# Reshaping a nanobody's interface with a phage holin

The target is a holin from the Caudoviricetes, the tailed phages, and the sequence used here may be one domain of the protein. The site of interest lies on helices, where a group of hydrophobic side chains sits between charged and polar ones.

Target sequence: MSATREYLRDFCKCWTWWATLTLLMALSCAVDLAINPSKDALAFTLMWAALTIVELNRKADKIYIELLESQIEELEAEQ

Starting nanobody (VHH), 124 residues: QVQLVESGGGSVQAGGSLRLSCAASGSISKIKAMAWFRQAPGKGREGVAVIDDGTYYADAVKGRFTISQDNAKNTLYLQMNSLKPEDTAMYYCAALKVDLFPSLLFHPSVYNYWGQGTQVTVSS

The predicted pose of the binder on its target:
């Protein structure tokens, strides 16, 4: 129960306005797919969904890189 | 660099209250998160409460402890109410200069700066 809340809080930390934009585009394409099924509509829906996932991973990686950089800076300052 | 000094510890009967303070000095403008940890004898250091943009509490203290800080982030407070004998521990103040996932903020290994600790003893 508390683990689920922690994961949701972490997920929110990865959420950016770019993720909102790409998710909205994916939802728009998904509506188009439902109304007018086609290979192109499916491809665009999947593309925008994938870009949302990529943005979330990019943000998560950036957070971890900043932690590592901070640790390196503190080690260098101690020399 | 950041120096942290805890105060406000002491002995109290179960059900009582204490307010811990942590004075921060040095390059405090870059601090992104501060936290209280505690360590009972023979146990590892465990997270109690964390403050960054929001506040986060360990399940064991939720509703009883309140973390706060002043606007300049010079002083971190922990208001401990309804104290229990199991709250007996050495309480430590910690600070971190990076913006990090809330789930990781309860791990002592991510924190750069630590105080010397203040003892809290809760008797029956």
């Amino acid at each position: 129960m508390s683990a689920t809340r922690e994961y949701l809080r972490d997920f929110c930390k990865c959420w950016t306005w770019w993720a909102t934009l790409t998710l909205l585009m994916a939802l728009s394409c998904a509506v188009d797919l439902a109304i007018n099924p086609s290979k192109d509509a499916l491809a665009f829906t999947l593309m925008w969904a994938a870009l949302t996932i990529v943005e979330l991973n990019r943000k998560a990686d950036k957070i971890y890189i900043e932690l590592l950089e901070s640790q390196i800076e503190e080690l260098e300052a101690e020399q | 660099q950041v120096q942290l000094v805890e105060s406000g510890g002491g002995s109290v009967q179960a059900g009582g209250s204490l307010r811990l303070s942590c004075a921060a000095s040095g390059s405090i403008s870059k601090i992104k998160a501060m936290a209280w940890f505690r360590q009972a004898p023979g146990k590892g250091r465990e997270g109690v409460a964390v403050i960054d943009d929001g506040t986060y509490y360990a399940d064991a203290v939720k509703g009883r402890f309140t973390i706060s800080q002043d606007n300049a982030k010079n002083t971190l407070y922990l208001q401990m109410n309804s104290l229990k004998p199991e709250d007996t521990a050495m309480y430590y103040c910690a600070a971190l200069k990076v913006d990090l996932f809330p789930s990781l903020l309860f791990h002592p290994s991510v924190y750069n700066y630590w105080g010397q600790g203040t003892q809290v003893t809760v008797s029956s």

Every structure and outcome here is computed, and none comes from a binding experiment. Residues are numbered sequentially along each chain, without an antibody numbering scheme, and belong to the binder unless marked as the target's. Each trial alters the running best and is compared with it. At first this is the starting nanobody, which the calculation cannot place reliably on the holin.

## The middle of CDR3 and its surroundings

Trial 1 makes the change L100F in CDR3, the third binding loop, and is predicted to boost binding greatly. The nanobody now takes a definite pose, with Phe100 resting against target Ile63, Tyr64 and Leu67. These residues lie on one face of a helix, and a broad aromatic ring probably covers them better than a branched leucine can. This design becomes the running best.

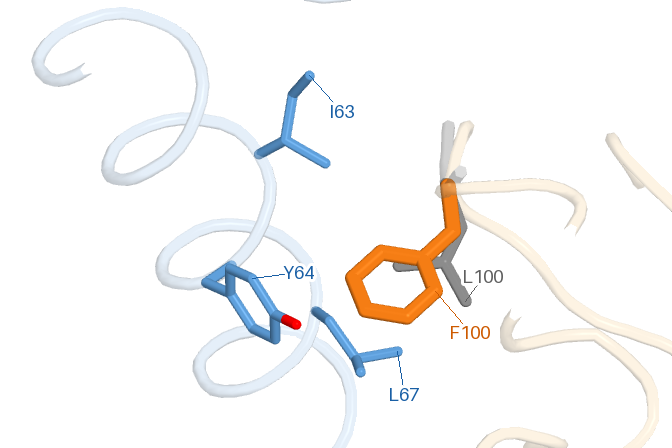
L100F beside target Ile63, Tyr64 and Leu67, with the old side chain in gray, the new one in orange and target residues in blue. These views use one predicted model apiece and draw its polar contacts as dashes; some don't hold up in repeat predictions, and the text doesn't count them.

Trial 2, F100G, is expected to reduce affinity sharply. Glycine has no side chain to lay across target Ile63, Tyr64 and Leu67, and the pose becomes uncertain again. The lost packing is the likely cause, perhaps compounded by a more flexible loop. Phe100 stays.

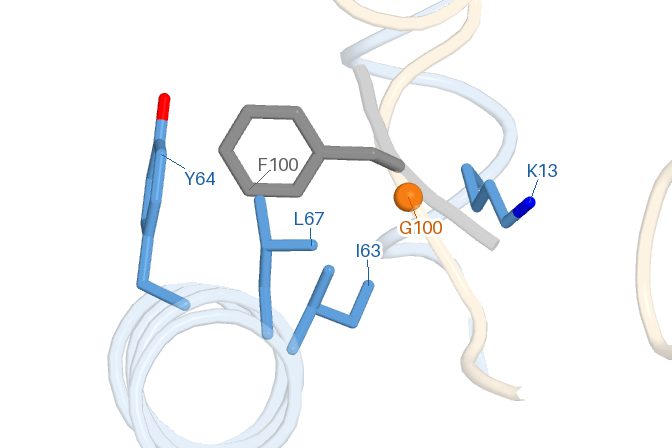
F100G with target Lys13, Ile63, Tyr64 and Leu67.

Trial 3 combines F101W+S103K+N112Q+Y113W and is strongly disfavored by the calculation. In the running best, Phe101 nestles among target Asp10, Cys14, Ala60, Ile63 and Tyr64, while Ser103, Asn112 and Tyr113 hydrogen-bond to target Asp10, Ser70 and Glu74, respectively. The variant has no dependable pose. Every replacement is larger, so crowding is plausible, but no single change can be blamed.

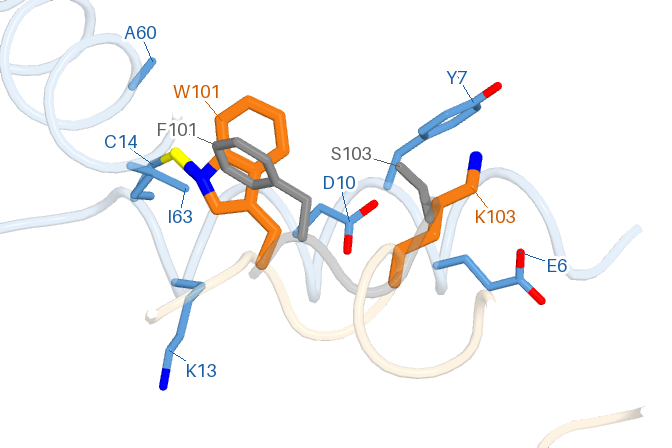
F101W+S103K near target Glu6, Asp10, Cys14 and Ile63.

In trial 4, D52G+D99F+S103G+F106Y underperforms badly in silico, again without a settled pose. Phe99 cannot replace the salt bridge from Asp99 to target Lys13, and Gly103 lacks the hydroxyl that Ser103 offers target Asp10. Before the changes, Asp52 only grazes target Arg9 and Phe106 leans on target Met1. Removing two polar links at once may account for the result.

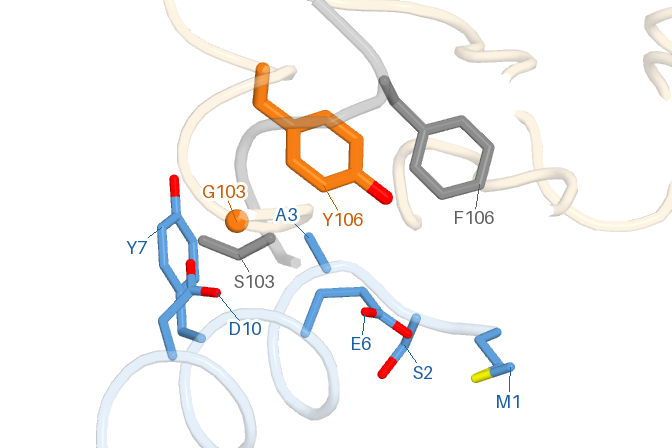
S103G+F106Y near target Met1, Glu6, Tyr7 and Asp10.

## The charged flanks of the site

Trial 5, Y56S+P102D, is expected to enhance affinity and is carried forward. In CDR2, Tyr56 lies against target Arg5 and Glu6 and hydrogen-bonds to target Arg9; Ser56 trades all this for a hydrogen bond to target Glu6. In CDR3, where Pro102 offers only packing, Asp102 forms salt bridges with target Arg9 and Lys13 and a backbone hydrogen bond to target Asp10, despite their like charges.

Elsewhere, Phe100 gains a backbone hydrogen bond to target Lys13, Lys97 meets target Ser70, and Asp59 leaves target Met1. Replacing proline frees a backbone NH to donate a hydrogen bond, which may help here, although the two changes share the credit.

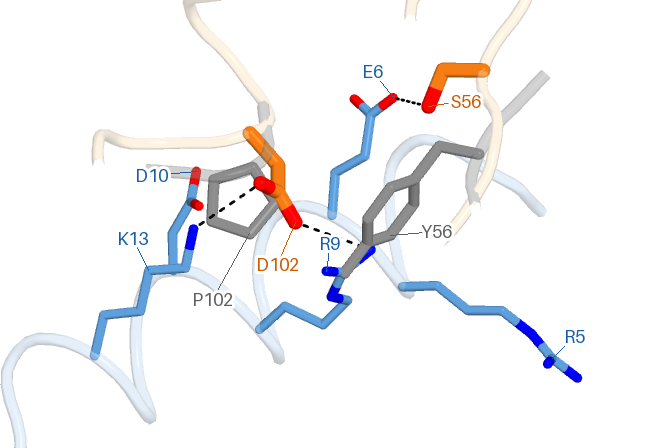
Y56S+P102D with target Arg5, Glu6, Arg9, Asp10 and Lys13.

Trial 6 brings D52F+S56K+K97H+Y113N, which outperforms the running best in silico and replaces it. Lys56 lies along target Glu6 and turns serine's hydrogen bond into a salt bridge. His97 gives up lysine's salt bridges to target Glu73 and Glu74 for a hydrogen bond to the latter. Asn113 keeps tyrosine's hydrogen bond to target Glu74 with less bulk, and Phe52, like the aspartate before it, hardly reaches target Arg9.

Meanwhile Lys30 pairs with target Glu74, Gln1 engages target Ala77, and Asp99 loses its bridge to target Lys13. The gain may come from better-arranged partners for the target's glutamates, but no one change is isolated.

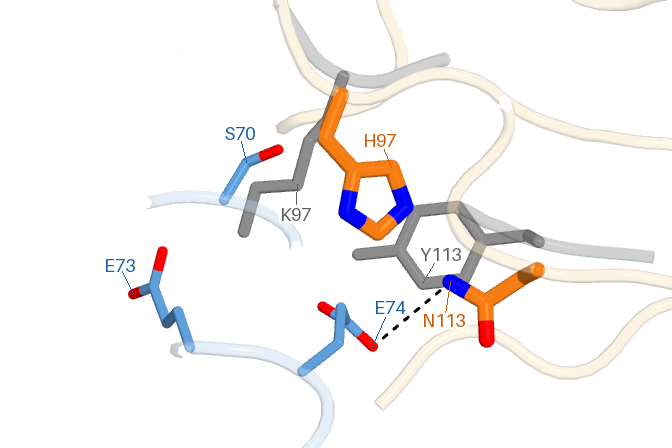
K97H+Y113N with target Ser70, Glu73 and Glu74.

## CDR3 and the CDR2 edge

Trial 7, L96I+F100Q+F101N+D102R, is predicted to diminish binding severely, and no reliable pose remains. Polar amides replace both rings on the hydrophobic patch around target Ile63. Arginine puts a positive charge where Asp102 pairs with target Arg9 and Lys13. Either mismatch could be costly, whereas Leu96 only skims target Leu67 and has little contact to lose.

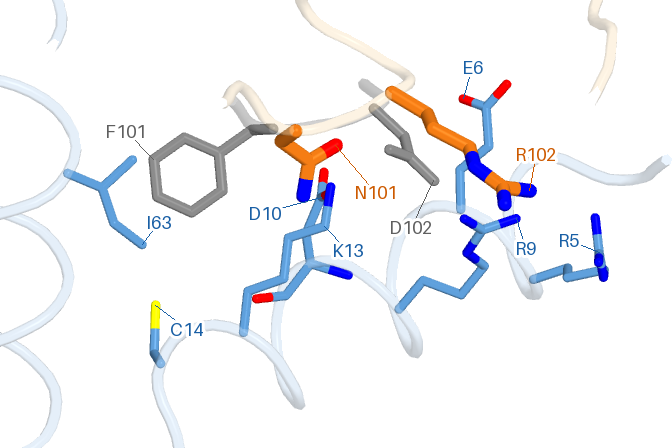
F101N+D102R laid onto the earlier design's pose, near target Arg9, Asp10, Lys13, Cys14 and Ile63.

Trial 8 pairs K56Y+L96R, and the calculation disfavors it heavily. Tyr56 touches target Met1 and hydrogen-bonds to target Arg9, but the salt bridge to target Glu6 is gone. Arg96 finds no lasting partner, and Val110 loses its backbone hydrogen bond to target Gln71. The cost may lie in the missing charge pair, in a disturbance at the base of CDR3, or in both.

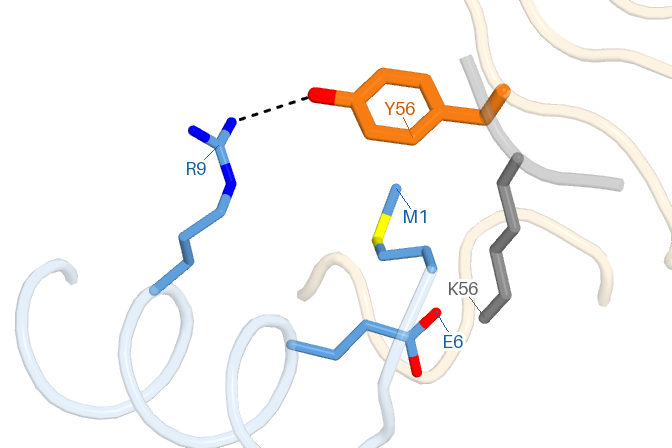
K56Y with target Met1, Glu6 and Arg9.

In trial 9, L104Y leaves predicted binding about level. Neither leucine nor tyrosine holds a steady contact with the target, so the added ring apparently has nothing to work with. The backbone bond from Val110 to target Gln71 disappears here too, suggesting that this loss alone is tolerable. Leu104 is retained.

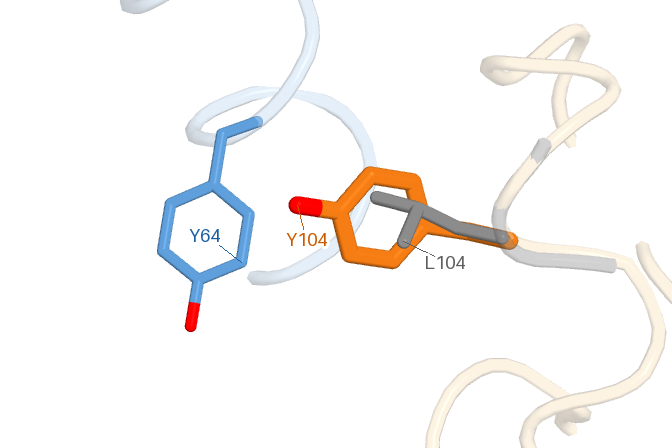
L104Y with target Tyr64.

Trial 10, K56R+L104V, underperforms in silico. Arg56 keeps the positive charge, yet settles on target Met1 and leaves the salt bridge with target Glu6. Val104, like leucine, has no stable contact. Asp53 gains a backbone hydrogen bond to target Arg9 as Val110 loses its own to target Gln71. Lysine's shape may matter as well as its charge, though an indirect effect of Val104 cannot be excluded.

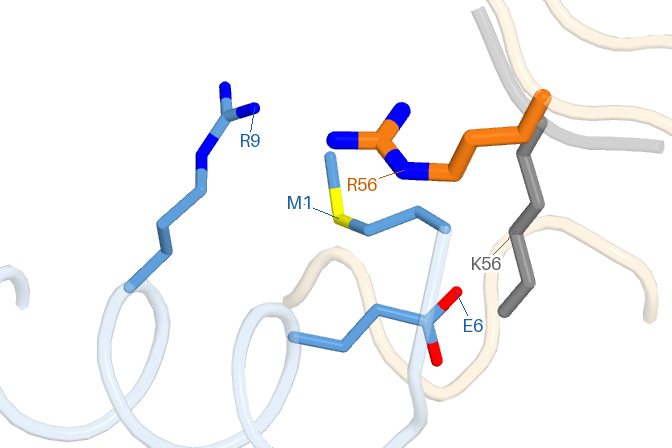
K56R with target Met1, Glu6 and Arg9.

## CDR3 along the target's helices

With F101W+V110G, trial 11 is expected to reduce affinity substantially. Trp101 keeps phenylalanine's neighbors and adds target Lys13, while Gly110 loses most of valine's contact with target Leu67 and the backbone bond to target Gln71. Val98 and Asp99 gain contacts, but Gln1 loses its hydrogen bond to target Ala77 and Lys30 its bridge to target Glu74. A bulkier ring, a looser loop or both may shift the whole nanobody, so new local contacts need not mean a better design.

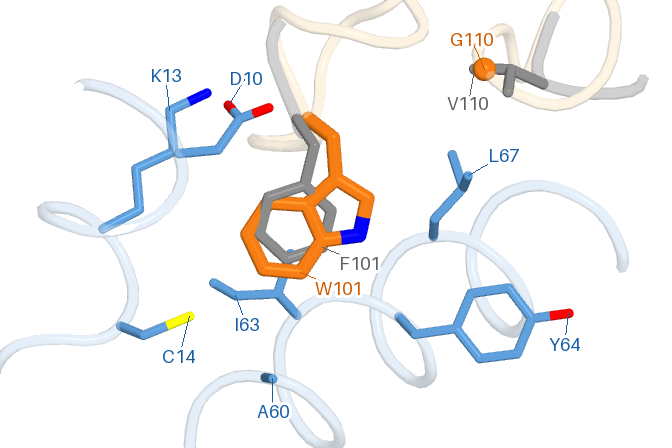
F101W+V110G near target Asp10, Lys13, Cys14, Ile63 and Leu67.

Trial 12, D99E, makes no appreciable difference to expected affinity. Both acids merely brush target Ile63, so the extra methylene appears to reach nothing useful. Gln1 loses its hydrogen bond to the backbone of target Ala77 without evident cost. The running best keeps Asp99.

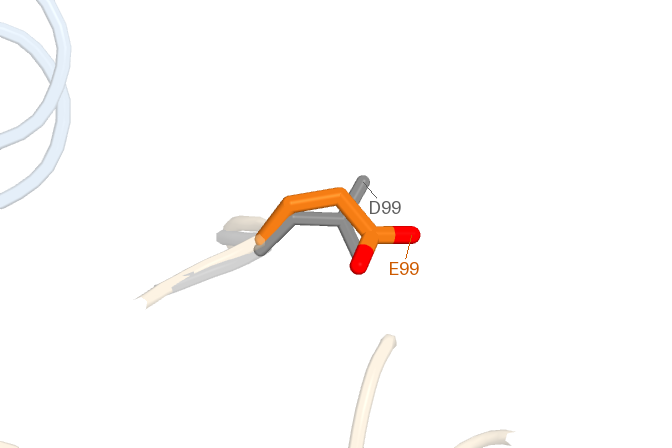
D99E, with no target residue close enough to be drawn.

Trial 13 restores four starting residues through F52D+F100L+D102P+N113Y and is predicted to diminish binding greatly. Leu100 holds only target Leu67, leaving target Ile63 and Tyr64. Pro102 still packs but has none of aspartate's polar bonds. Tyr113 scarcely meets target Glu74, and position 52 stays marginal. The links from Gln1 and Lys30 also lapse. Asp99 regains its bridge to target Lys13, apparently too little to offset losses across the site.

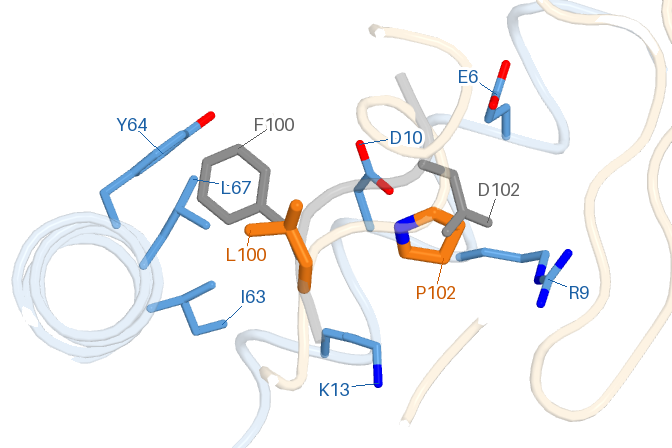
F100L+D102P near target Arg9, Asp10, Lys13, Ile63, Tyr64 and Leu67.

Trial 14 makes the change S109K, which is essentially neutral in silico. Serine and lysine both hydrogen-bond to target Gln71 through the backbone. Such a contact can survive a very different side chain, which probably explains the tolerance. Ser109 stays.

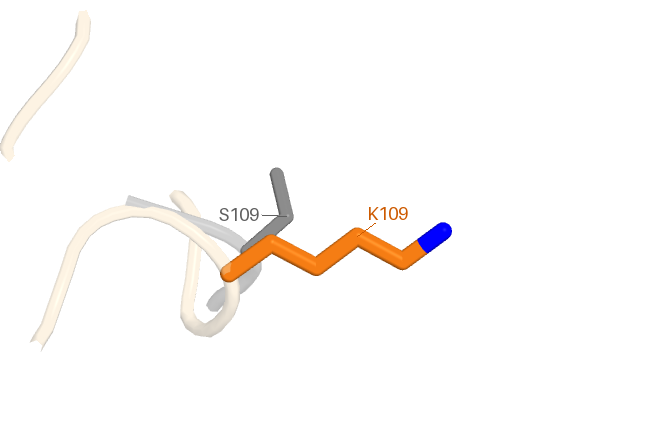
S109K, with no target residue near enough to be shown.

In trial 15, K56Y+F100L+D102P+N112A underperforms by a wide margin in silico. Tyr56 rests on target Arg9 without bridging to target Glu6, Leu100 again reaches only target Leu67, and Pro102 forfeits the salt bridges and backbone bond. Ala112 still touches target Glu74 but loses the hydrogen bond to target Ser70. Phe52, Asp99 and Phe101 pick up target Lys13 while Gln1 and Lys30 lose their partners. The resemblance to trial 13 points toward the shared changes at 100 and 102, without separating them.

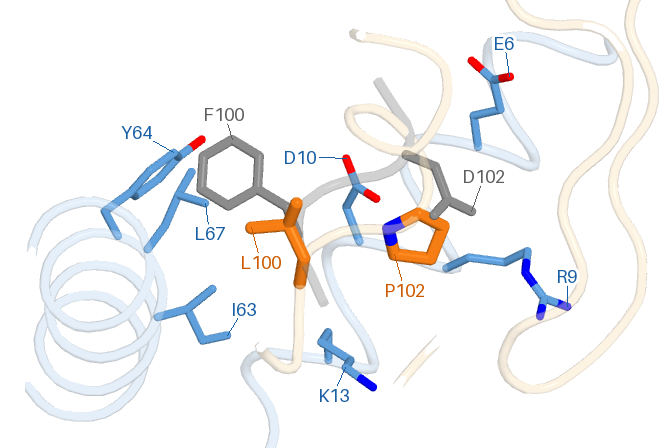
F100L+D102P with target Glu6, Arg9, Asp10, Lys13, Ile63, Tyr64 and Leu67.

## Around target Asp10 and Ile63

Trial 16 introduces L96W+F101M+S103G+N113L and is strongly disfavored by the calculation, which can no longer place the nanobody with confidence. Flexible methionine replaces the ring that sits against target Cys14, Ala60 and Ile63. Gly103 and Leu113 cannot supply side-chain hydrogen bonds to target Asp10 and Glu74, and Trp96 adds bulk at a marginal contact. Any of these could contribute.

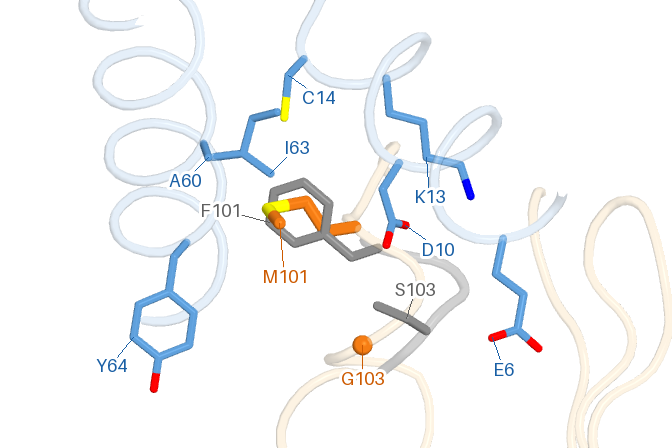
F101M+S103G near target Asp10, Cys14, Ala60 and Ile63.

Trial 17, D102S, leaves expected affinity roughly unchanged. Ser102 loses the salt bridges to target Arg9 and Lys13, but keeps the backbone bond to target Asp10 and replaces the like-charge encounter there with a hydrogen bond. Asp99 takes over pairing with target Lys13, while Phe100 loses its backbone bond to that residue. These exchanges seem to cancel, so a negative charge at 102 appears dispensable. Asp102 remains in the running best.

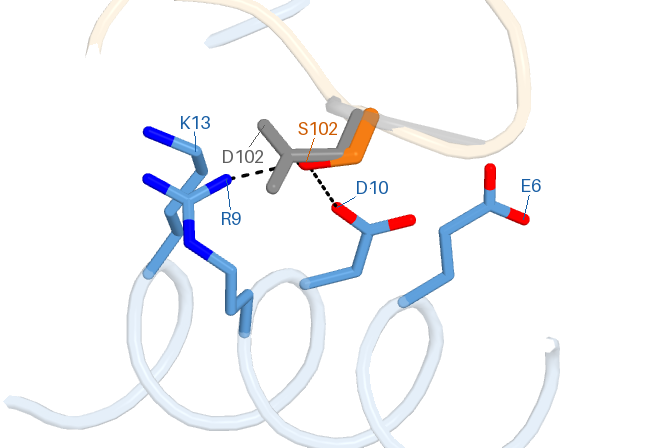
D102S with target Glu6, Arg9, Asp10 and Lys13.

F101G, the change in trial 18, is predicted to diminish binding drastically. Phe101 spans two helical stretches, touching target Asp10 and Cys14 on one and target Ala60 and Ile63 on the other. With glycine, no trustworthy pose emerges. This single change shows that position 101 matters in its own right, probably because its ring fills the space between the helices.

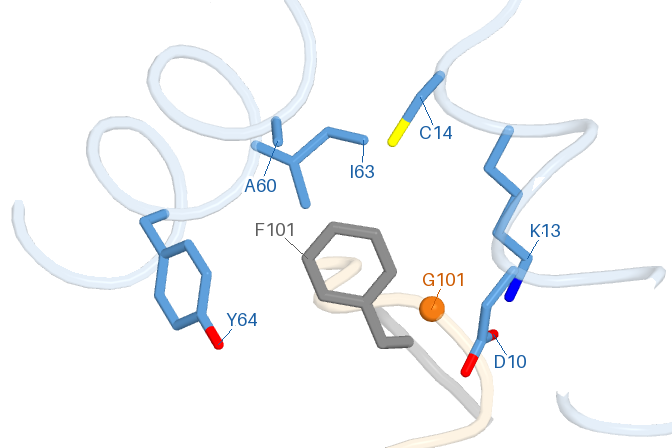
F101G laid onto the earlier design's pose, near target Asp10, Cys14, Ala60 and Ile63.

Trial 19, D53Y+F100L+S109N+N112E, is expected to reduce affinity and is not kept. Tyr53 loses aspartate's salt bridge to target Arg9 and finds no substitute. Leu100 keeps the backbone bond to target Lys13 but again misses target Ile63 and Tyr64. Asn109 preserves the backbone bond to target Gln71, and Glu112 still bonds to target Ser70 while adding a bond to the backbone of target Gln71. These polar links, with Asp102 intact, may explain why the drop is smaller than in trials 13 and 15.

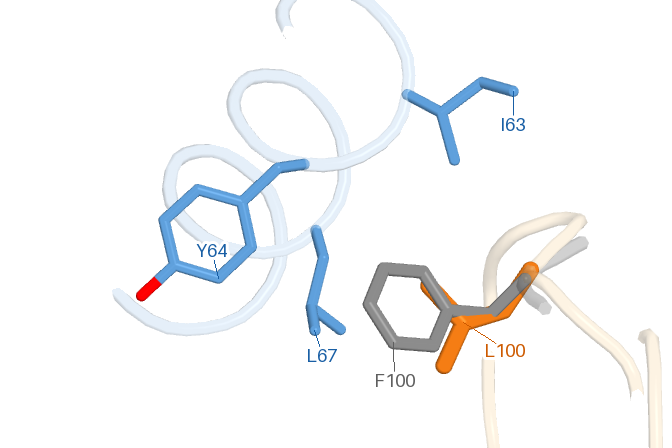
F100L with target Ile63, Tyr64 and Leu67.

## The interface as a whole

The overall best is the design from trial 6, which carries D52F+Y56K+K97H+L100F+P102D+Y113N relative to the start. It far outperforms the starting nanobody in silico, and its interface is predicted with confidence.

Final sequence: QVQLVESGGGSVQAGGSLRLSCAASGSISKIKAMAWFRQAPGKGREGVAVIFDGTKYADAVKGRFTISQDNAKNTLYLQMNSLKPEDTAMYYCAALHVDFFDSLLFHPSVYNNWGQGTQVTVSS

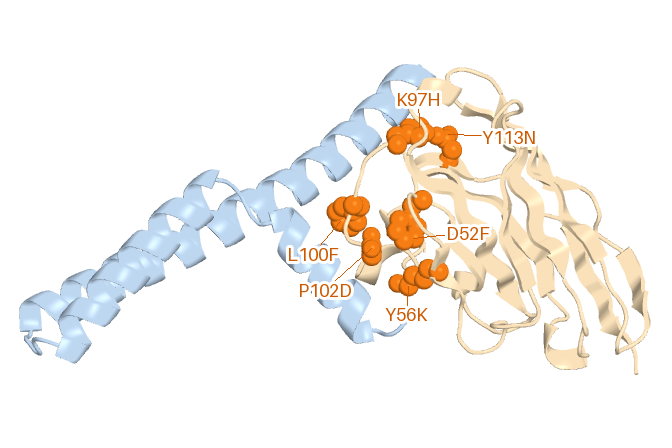
The whole final complex, with the target in pale blue, the binder in pale orange and side chains that differ from the start as orange spheres.

Above all, the predictions favor phenylalanine at both 100 and 101. One ring covers target Ile63, Tyr64 and Leu67, and the other reaches between target Cys14 and Ala60. Val98 and Val110 extend this hydrophobic center at target Leu67.

On one flank, the predictions favor Asp53 opposite target Arg9, Lys56 opposite target Glu6, and small hydrogen-bonding residues beside target Asp10: aspartate or serine at 102 and serine at 103. On the other, the favored design meets target Glu74 with Lys30, His97 and Asn113, and target Ser70 with Asn112. Most of these flank preferences rest on modelled contacts and combined changes, so they are less certain. Positions 99, 104 and 109 each tolerate the replacement tried alone, with no gain.

The clearest thing to avoid is glycine at 100 or 101. The predictions also disfavor leucine at 100 and, within combined changes, polar replacements for the rings, tryptophan or methionine at 101, proline or arginine at 102, and the loss of Lys56 or Ser103.